# Designing a minibinder for lactoylglutathione lyase

The target is lactoylglutathione lyase from Bacteroidota.

Target sequence: MKRITLITAILFSIIFQKAMAQNQPKNAPAILNHIAVYVADLNKATTFYESVFNLKIIPEPFKDNRHTWFTLGPAGQLHLIQGAKGNETFDKNAHLCFSVPSVDDFIKKLNAKNISFEDWSGNEKGITLRVDGVKQIYFKDSDGHWLEVNDAK

Starting minibinder: QEGRDYEFRENGDDDSVDMDIRLDGDRLDINIKMKKDGYTYTLAFVVKKVDKDGKKVWNAEAKEKLRELAKVLEKFNPKAAAVIKEVLAEVDKQ

Backbone model:
């Protein structure tokens, strides 16, 4: 009786999940799955993103020493892909943005790691202040890609 | 009407404020640079009147942004916040 009840419950769960998927709206918005970042030195970039943002590495299917995957939780994944030439310059208008609980505390981390930051206009140790009180800073990853960090809620 | 300028400058050893505001016809430009605790804060805020029934007016969103800015500045310098409140009072008259 318990085995039959368990099998029946599993089957109902599978059928319910399948029915829910078939009833998804045709026009549902796309969900961000991941962002890929092209890097020259995978180990250096992995250390940067893991230590600066406290990101967690997750399994990846390639097993070729050319990929690092991080979870971003509900926001998806960050994928590092090795193969960039290096020494590239990027436009500041194209940047990833992470939110943190406190920009002031995050700046202390950057200072401890000797990572420079600036405001939008390029003033060293500058903070862009939004009219709503959100603080924004800009800095580069290990490959020179622009990053924004803010405290938006 | 000719533009109105609001200026506020205060310099201490570790803290400073440099505020320039121009209210000129249909446009309000706010530029603030502050230094506090070894960091420089830069804020730029621009708002324009909107068209309503053939007349240019300050909308509720513009006024709310000024109130919000005044609250933010009170944490940095209450005298700078008072300047924003003066600007809001003028905007409310128009």
């Amino acid at each position: 009786m318990k085995r039959i009840t368990l099998i029946t419950a599993i089957l109902f769960s599978i059928i319910f999940q399948k029915a829910m998927a078939q009833n998804q709206p045709k026009n549902a918005p796309a969900i961000l799955n991941h962002i890929a970042v092209y890097v020259a030195d995978l180990n250096k970039a992995t250390t940067f993103y893991e230590s600066v943002f406290n990101l967690k590495i997750i399994p990846e299917p390639f097993k070729d020493n050319r990929h690092t995957w991080f979870t971003l939780g509900p926001a998806g994944q960050l994928h590092l892909i090795q193969g960039a030439k290096g020494n590239e310059t990027f436009d500041k208008n194209a940047h990833l943005c992470f939110s943190v609980p406190s920009v002031d505390d995050f700046i202390k981390k950057l200072n401890a790691k000797n990572i420079s930051f600036e405001d939008w206009s390029g003033n060293e140790k500058g903070i862009t202040l939004r009219v709503d009180g959100v603080k924004q800073i800009y800095f580069k990853d290990s490959d020179g890609h622009w990053l924004e960090v803010n405290d938006a809620k | 009407q000719e533009g109105r300028d609001y200026e506020f400058r205060e310099n201490g050893d570790d803290d400073s404020v440099d505020m320039d505001i121009r209210l000129d016809g249909d446009r309000l430009d706010i530029n603030i640079k502050m230094k506090k605790d070894g960091y420089t804060y830069t804020l730029a805020f621009v708002v324009k009147k909107v068209d309503k029934d053939g007349k240019k007016v300050w909308n509720a969103e513009a006024k709310e942004k000024l109130r919000e800015l005044a609250k933010v500045l009170e944490k940095f310098n209450p005298k700078a916040a008072a300047v924003i409140k003066e600007v809001l009072a003028e905007v409310d008259k128009q």

Every structure and effect described here is predicted, and none rests on a binding measurement.

## 1. What does p.Tyr39Val/p.Thr40Tyr/p.Tyr41Leu do?

On the binder's fourth strand, Tyr39 touches target Ile107, Phe117 and Ile127, Thr40 pairs its backbone with Ile127, and Tyr41 contacts Ile127 and Lys135. Computed binding drops sharply, so the starting design remains the parent sequence. No reliable pose emerges, perhaps because the smaller replacements cannot cover what the tyrosines did.

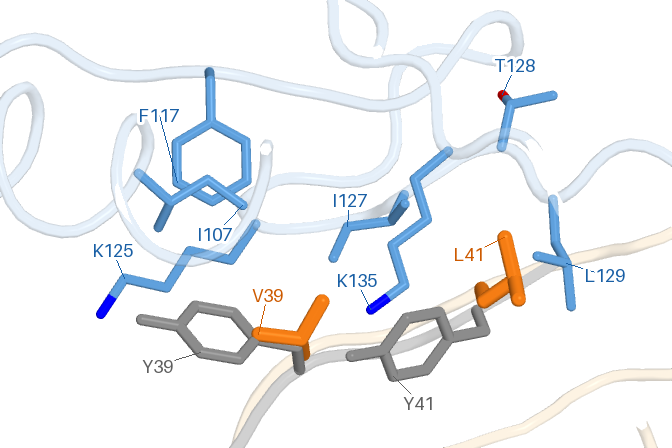
p.Tyr39Val/p.Tyr41Leu overlaid on the parent pose near target Ile107, Phe117 and Ile127, with old side chains gray, new ones orange and target residues blue. Throughout, dashed lines are the polar contacts of just the one model drawn; the description keeps to bonds found in a majority of the models.

## 2. How does p.Tyr41Phe/p.Glu68Lys/p.Leu69Ile fare?

Tyr41 lies against target Ile127 and Lys135, while in the binder's first helix Glu68 meets target Asp132 and Leu69 meets Val131. Predicted affinity falls steeply. Phe41 trades Lys135 for Leu129, Ile69 keeps Val131, and Lys68 only grazes Asp132 despite their opposite charges. The lost tyrosine hydroxyl or the weakened helix contact could be responsible.

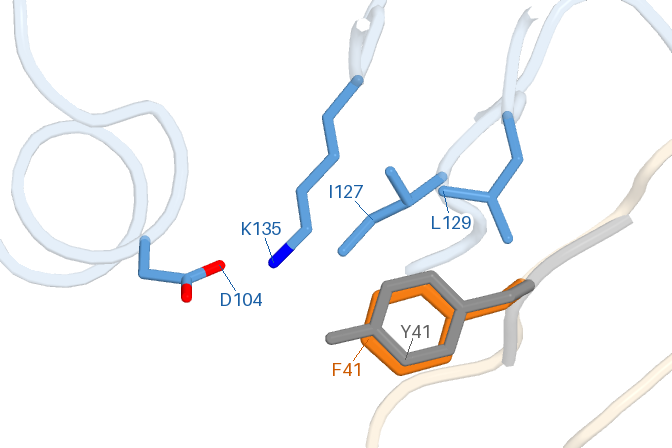
p.Tyr41Phe beside target Ile127, Leu129 and Lys135.

## 3. What comes of p.Tyr39Lys/p.Leu43Met/p.Phe76Tyr?

Tyr39 rests on target Ile107, Phe117 and Ile127, Leu43 on Leu129 and Val131, and the helix residue Phe76 on Leu129. This candidate is predicted to boost binding and becomes the parent sequence. Met43 and Tyr76 both retain Leu129, while Lys39 keeps Ile127 and reaches target Asp104. Charge attraction plausibly contributes, though no replacement is tested alone.

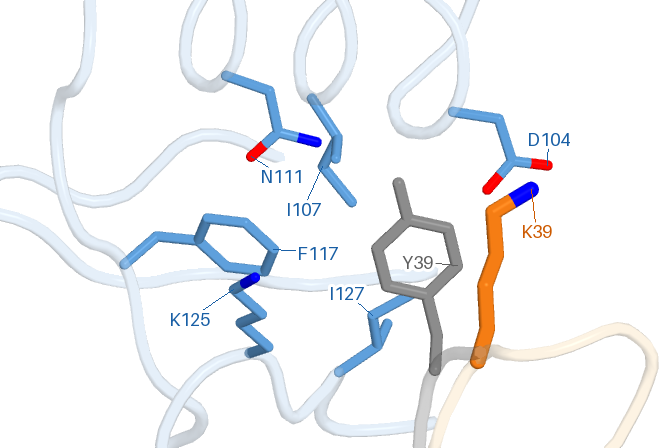
p.Tyr39Lys near target Asp104, Ile107 and Ile127.

## 4. And p.Thr42Val/p.Met43His/p.Phe45Trp?

Thr42 hydrogen-bonds to target Asp119 and pairs its backbone with Ile127 and Leu129. Met43 touches Leu129, and Phe45 touches Val131. The change is expected to hurt. His43 gains a hydrogen bond to Leu129's backbone, but Val42 has no hydroxyl for Asp119 and Trp45 loses steady target contact, which probably outweighs that gain.

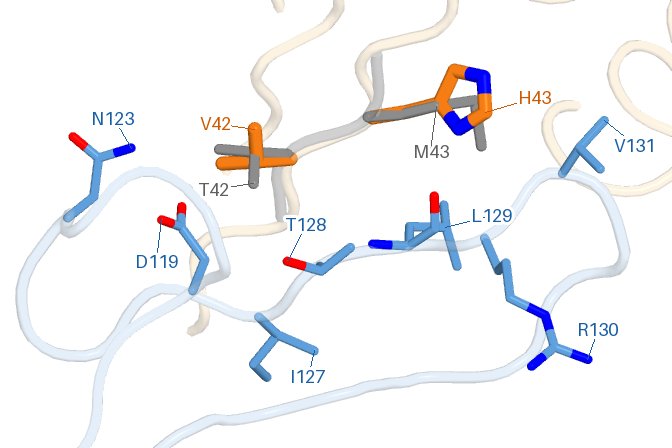
p.Thr42Val/p.Met43His with target Asp119, Leu129 and Val131.

## 5. Where does p.Tyr41Gln/p.Glu68Arg lead?

Tyr41 contacts target Ile127 and Lys135, and Glu68 borders Asp132. Computed binding goes down heavily, and the binder has no dependable placement. Both positions also changed in the second candidate, suggesting that at least one is sensitive.

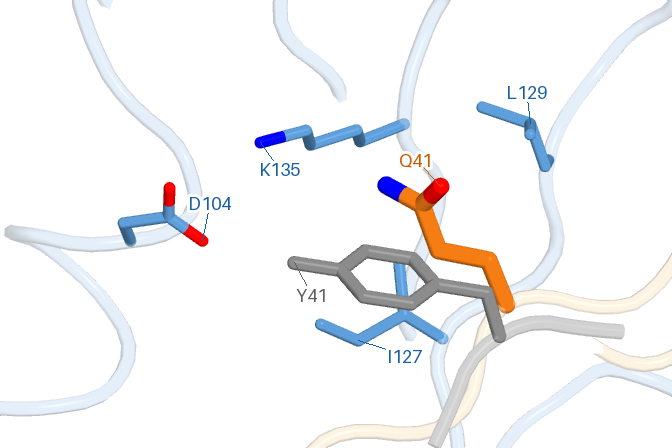
p.Tyr41Gln superimposed on the parent pose near target Ile127 and Lys135.

## 6. Does p.Thr42Ser/p.Leu69Gly/p.Tyr76Phe matter?

Thr42 bonds to target Asp119, Leu69 leans on Val131, and Tyr76 covers Leu129. Predicted affinity holds about level, and the parent sequence stays. Ser42 preserves the hydrogen bond and Phe76 the ring contact, which may explain the tolerance. Gly69 hardly reaches Val131, although binder Lys65 now touches it.

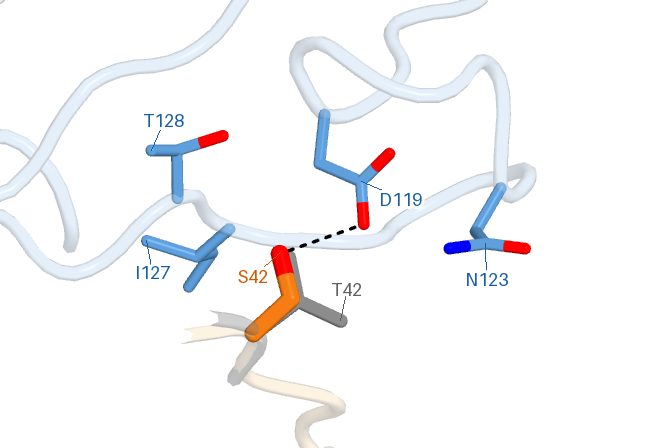
p.Thr42Ser beside target Asp119 and Ile127.

## 7. What about p.Lys33Gln/p.Leu69Asn?

Lys33, on the binder's third strand, has no lasting target contact, whereas Leu69 touches target Val131. Computed binding is essentially unchanged, so neither replacement is kept. Gln33 brushes target Asn123 and Asn69 only skims Val131. A large hydrophobic side chain seems unnecessary at 69.

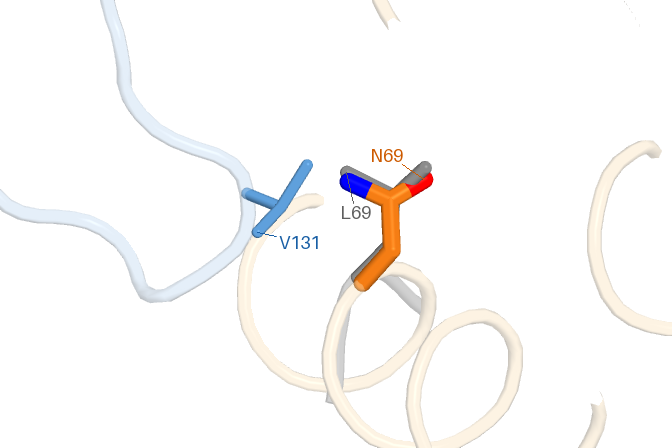
p.Leu69Asn next to target Val131.

## 8. How does p.Lys39Glu/p.Thr42Val/p.Met43Leu play out?

Lys39 reaches target Asp104 and Ile127, Thr42 bonds to Asp119, and Met43 meets Leu129. The combination is expected to reduce affinity greatly, and no trustworthy pose results. Leucine occupied 43 in the starting design, so the likelier causes are Glu39 repelling Asp104 and the missing hydroxyl at 42.

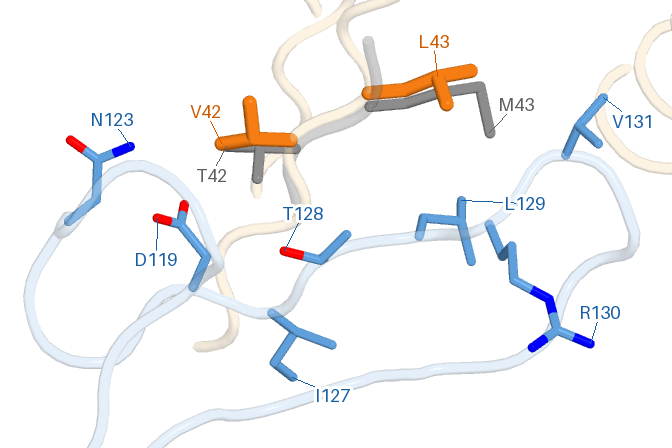
p.Thr42Val/p.Met43Leu laid over the parent pose near target Asp119 and Leu129.

## 9. What follows from p.Thr40Val/p.Tyr41Gln/p.Phe45Asn?

Thr40's backbone pairs with target Ile127, Tyr41 lies on Ile127 and Lys135, and Phe45 touches Val131. This candidate is predicted to diminish binding severely, leaving its position on the target uncertain. Swapping both rings for polar amides likely strips hydrophobic surface from the strand.

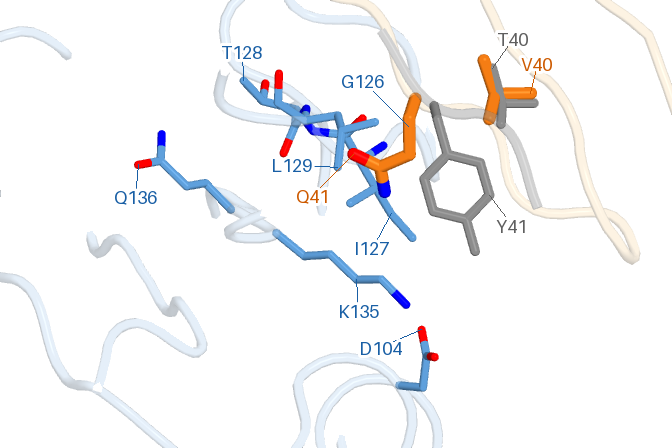
p.Thr40Val/p.Tyr41Gln overlaid on the parent pose near target Ile127 and Lys135.

## 10. What is the effect of p.Ile30Val/p.Val72Thr?

Ile30, on the third strand, makes no steady target contact, and Val72, in the first helix, touches target Asp132 and Gly133. Predicted affinity rises, making this the parent sequence. Thr72 contacts Leu129 and hydrogen-bonds to the backbone of Val131 and Gly133. Threonine resembles valine in shape but adds a hydroxyl, which seems to suit this target loop. Val30 stays off the interface, though it could act indirectly.

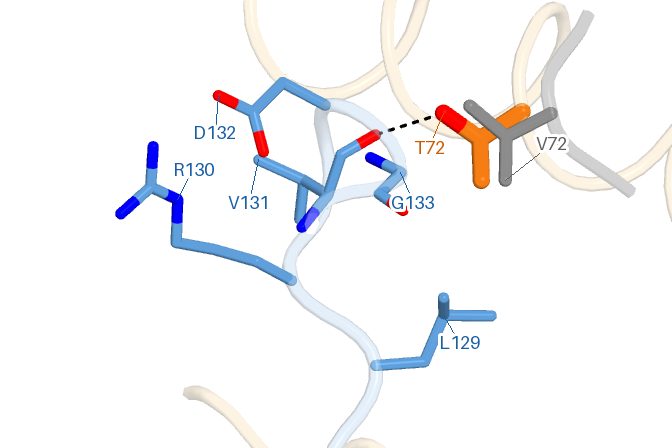
p.Val72Thr among target Leu129, Val131 and Gly133.

## 11. What happens with p.Thr40Ser/p.Leu69Ala/p.Lys85Arg?

Thr40 pairs with target Ile127, Leu69 contacts Val131, and Lys85, in the second helix, has no stable target partner. Computed binding goes up, and all three replacements join the parent sequence. Ser40 and Ala69 keep the old contacts, and Arg85 gains none. Elsewhere, binder Lys39 forms a salt bridge with target Asp104, Glu68 reaches Val131, and Tyr41 leaves Lys135. Smaller side chains may let the binder settle more snugly.

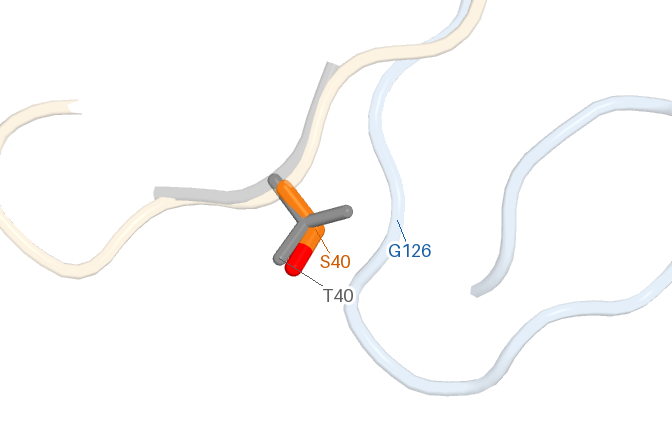
p.Thr40Ser near target Gly126.

## 12. How about p.Tyr41Phe/p.Phe45Asp/p.Thr72Val?

Tyr41 touches target Ile127, Phe45 touches Val131, and Thr72 bonds to the backbone of Val131 and Gly133. Predicted affinity plunges. Phe41 and Asp45 keep their partners, but Val72 cannot make those hydrogen bonds. Placing a charge against hydrophobic Val131 probably adds to the cost.

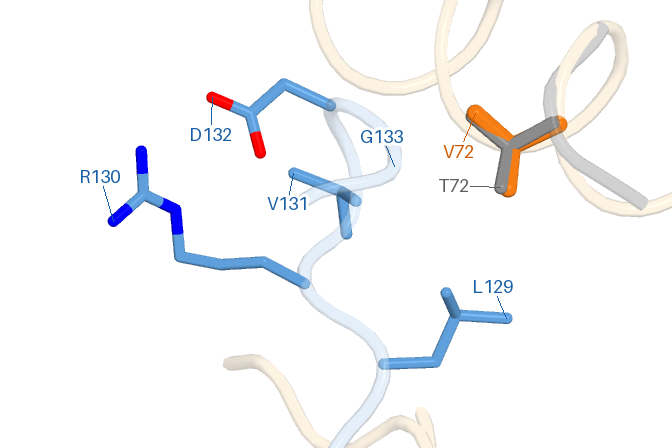
p.Thr72Val beside target Val131, Asp132 and Gly133.

## 13. What does p.Tyr41Leu/p.Lys65Arg/p.Tyr76Gln bring?

Tyr41, Lys65 and Tyr76 rest on target Ile127, Val131 and Leu129, respectively. These replacements are expected to hurt badly. Leu41 still meets Ile127, but Arg65 and Gln76 scarcely reach their partners, suggesting that the helix has loosened its hold on the target's hydrophobic side chains.

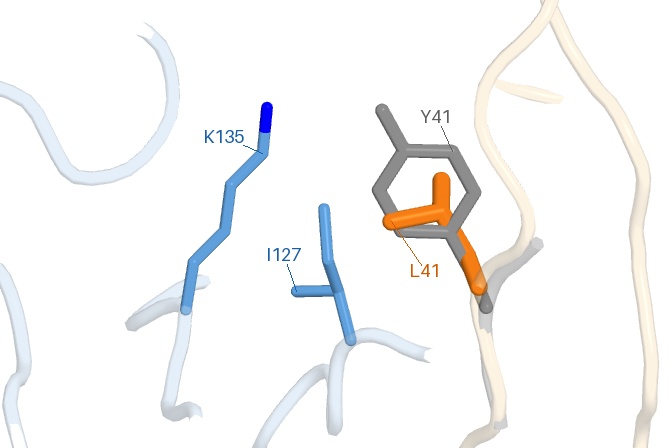
p.Tyr41Leu with target Ile127 and Lys135.

## 14. Where does p.Thr42Asn/p.Phe45Met/p.Tyr76Pro leave things?

Thr42 bonds to target Asp119, Phe45 contacts Val131, and Tyr76 contacts Leu129. Computed binding goes far down, with no convincing pose. Proline lacks a backbone NH and may distort the helix, though the two strand replacements could share the blame.

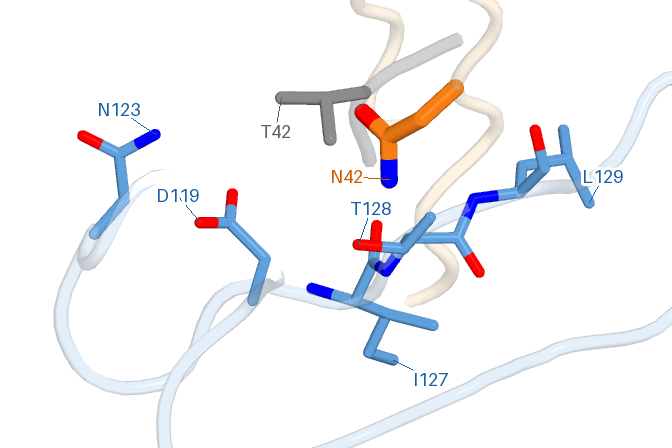
p.Thr42Asn superimposed on the parent pose near target Asp119 and Thr128.

## 15. What results from p.Met43Glu/p.Glu68Ala?

Met43 now lies across target Leu129 and Val131, and Glu68 touches Val131 and the like-charged Asp132. The pair is predicted to diminish binding markedly. Ala68 removes the charge mismatch but nearly loses contact with the target. Glu43 keeps both neighbours, and burying its carboxylate against them is probably costly.

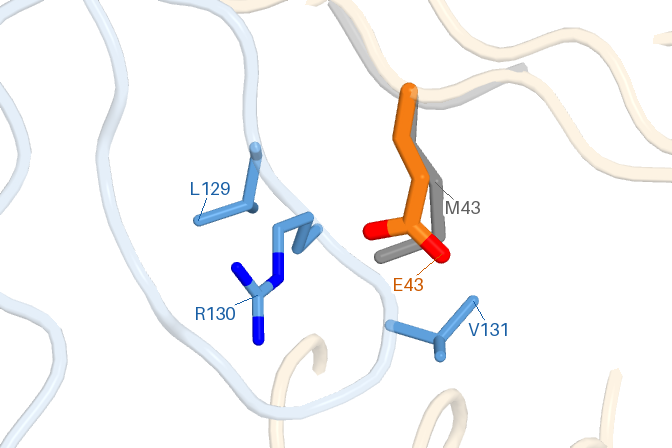
p.Met43Glu against target Leu129 and Val131.

## 16. What does p.Ser40Trp/p.Thr42Leu change?

Ser40 pairs with target Ile127, while Thr42 pairs with Ile127 and Leu129 and bonds to Asp119. Predicted affinity falls. The backbone pairing survives, but Leu42 merely touches Asp119. That lost hydrogen bond is a likely cause, and Trp40's bulk may contribute.

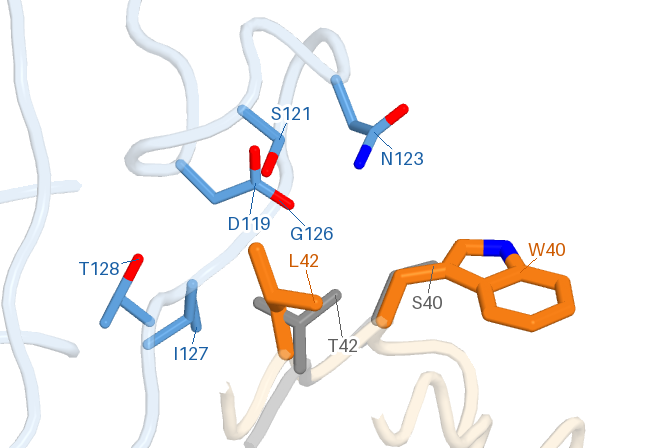
p.Ser40Trp/p.Thr42Leu near target Asp119, Gly126 and Ile127.

## What this target wants

The best design is candidate 11, which carries the replacements from candidates 3, 10 and 11. It has a confidently modelled interface and is predicted to bind far better than the starting design.

Final minibinder: QEGRDYEFRENGDDDSVDMDIRLDGDRLDVNIKMKKDGKSYTMAFVVKKVDKDGKKVWNAEAKEKLREAAKTLEKYNPKAAAVIREVLAEVDKQ

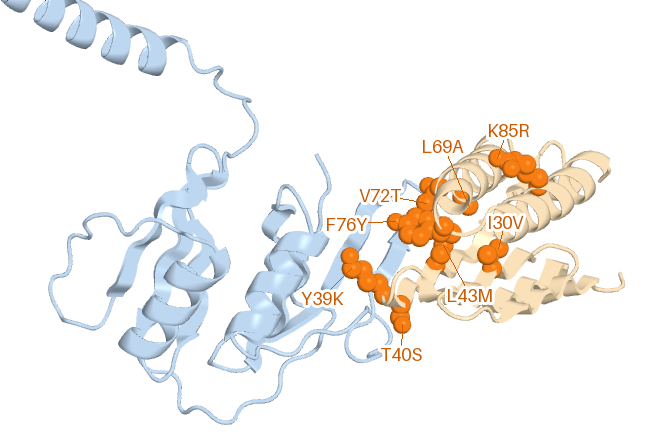
The final complex, with the target pale blue, the binder pale orange and side chains that differ from the start as orange spheres.

The predictions favor a binder strand whose positions 40 and 42 pair with the backbone of target Ile127 and Leu129. Along it, they favor lysine at 39 facing target Asp104, a small residue at 40, and threonine or serine at 42 for Asp119. Tyr41, Met43 and Phe45 supply hydrophobic cover for target Ile127, Leu129 and Val131. Every candidate replacing Tyr41 or Phe45 loses predicted affinity, though always alongside other changes.

In the binder's first helix, the favored residues are threonine at 72 for the backbone of target Val131 and Gly133, and an aromatic ring at 76 for Leu129. Lys65 and Glu68 are worth keeping against Val131, while position 69 is tolerant and alanine suffices.

With the caveat that replacements always come in groups, the predictions argue against acids at binder positions 39, 43 and 45, losing the hydroxyl at 42 or 72, and glutamine or proline at 76. They also give no support to placing a positive charge at 68 simply because target Asp132 is nearby.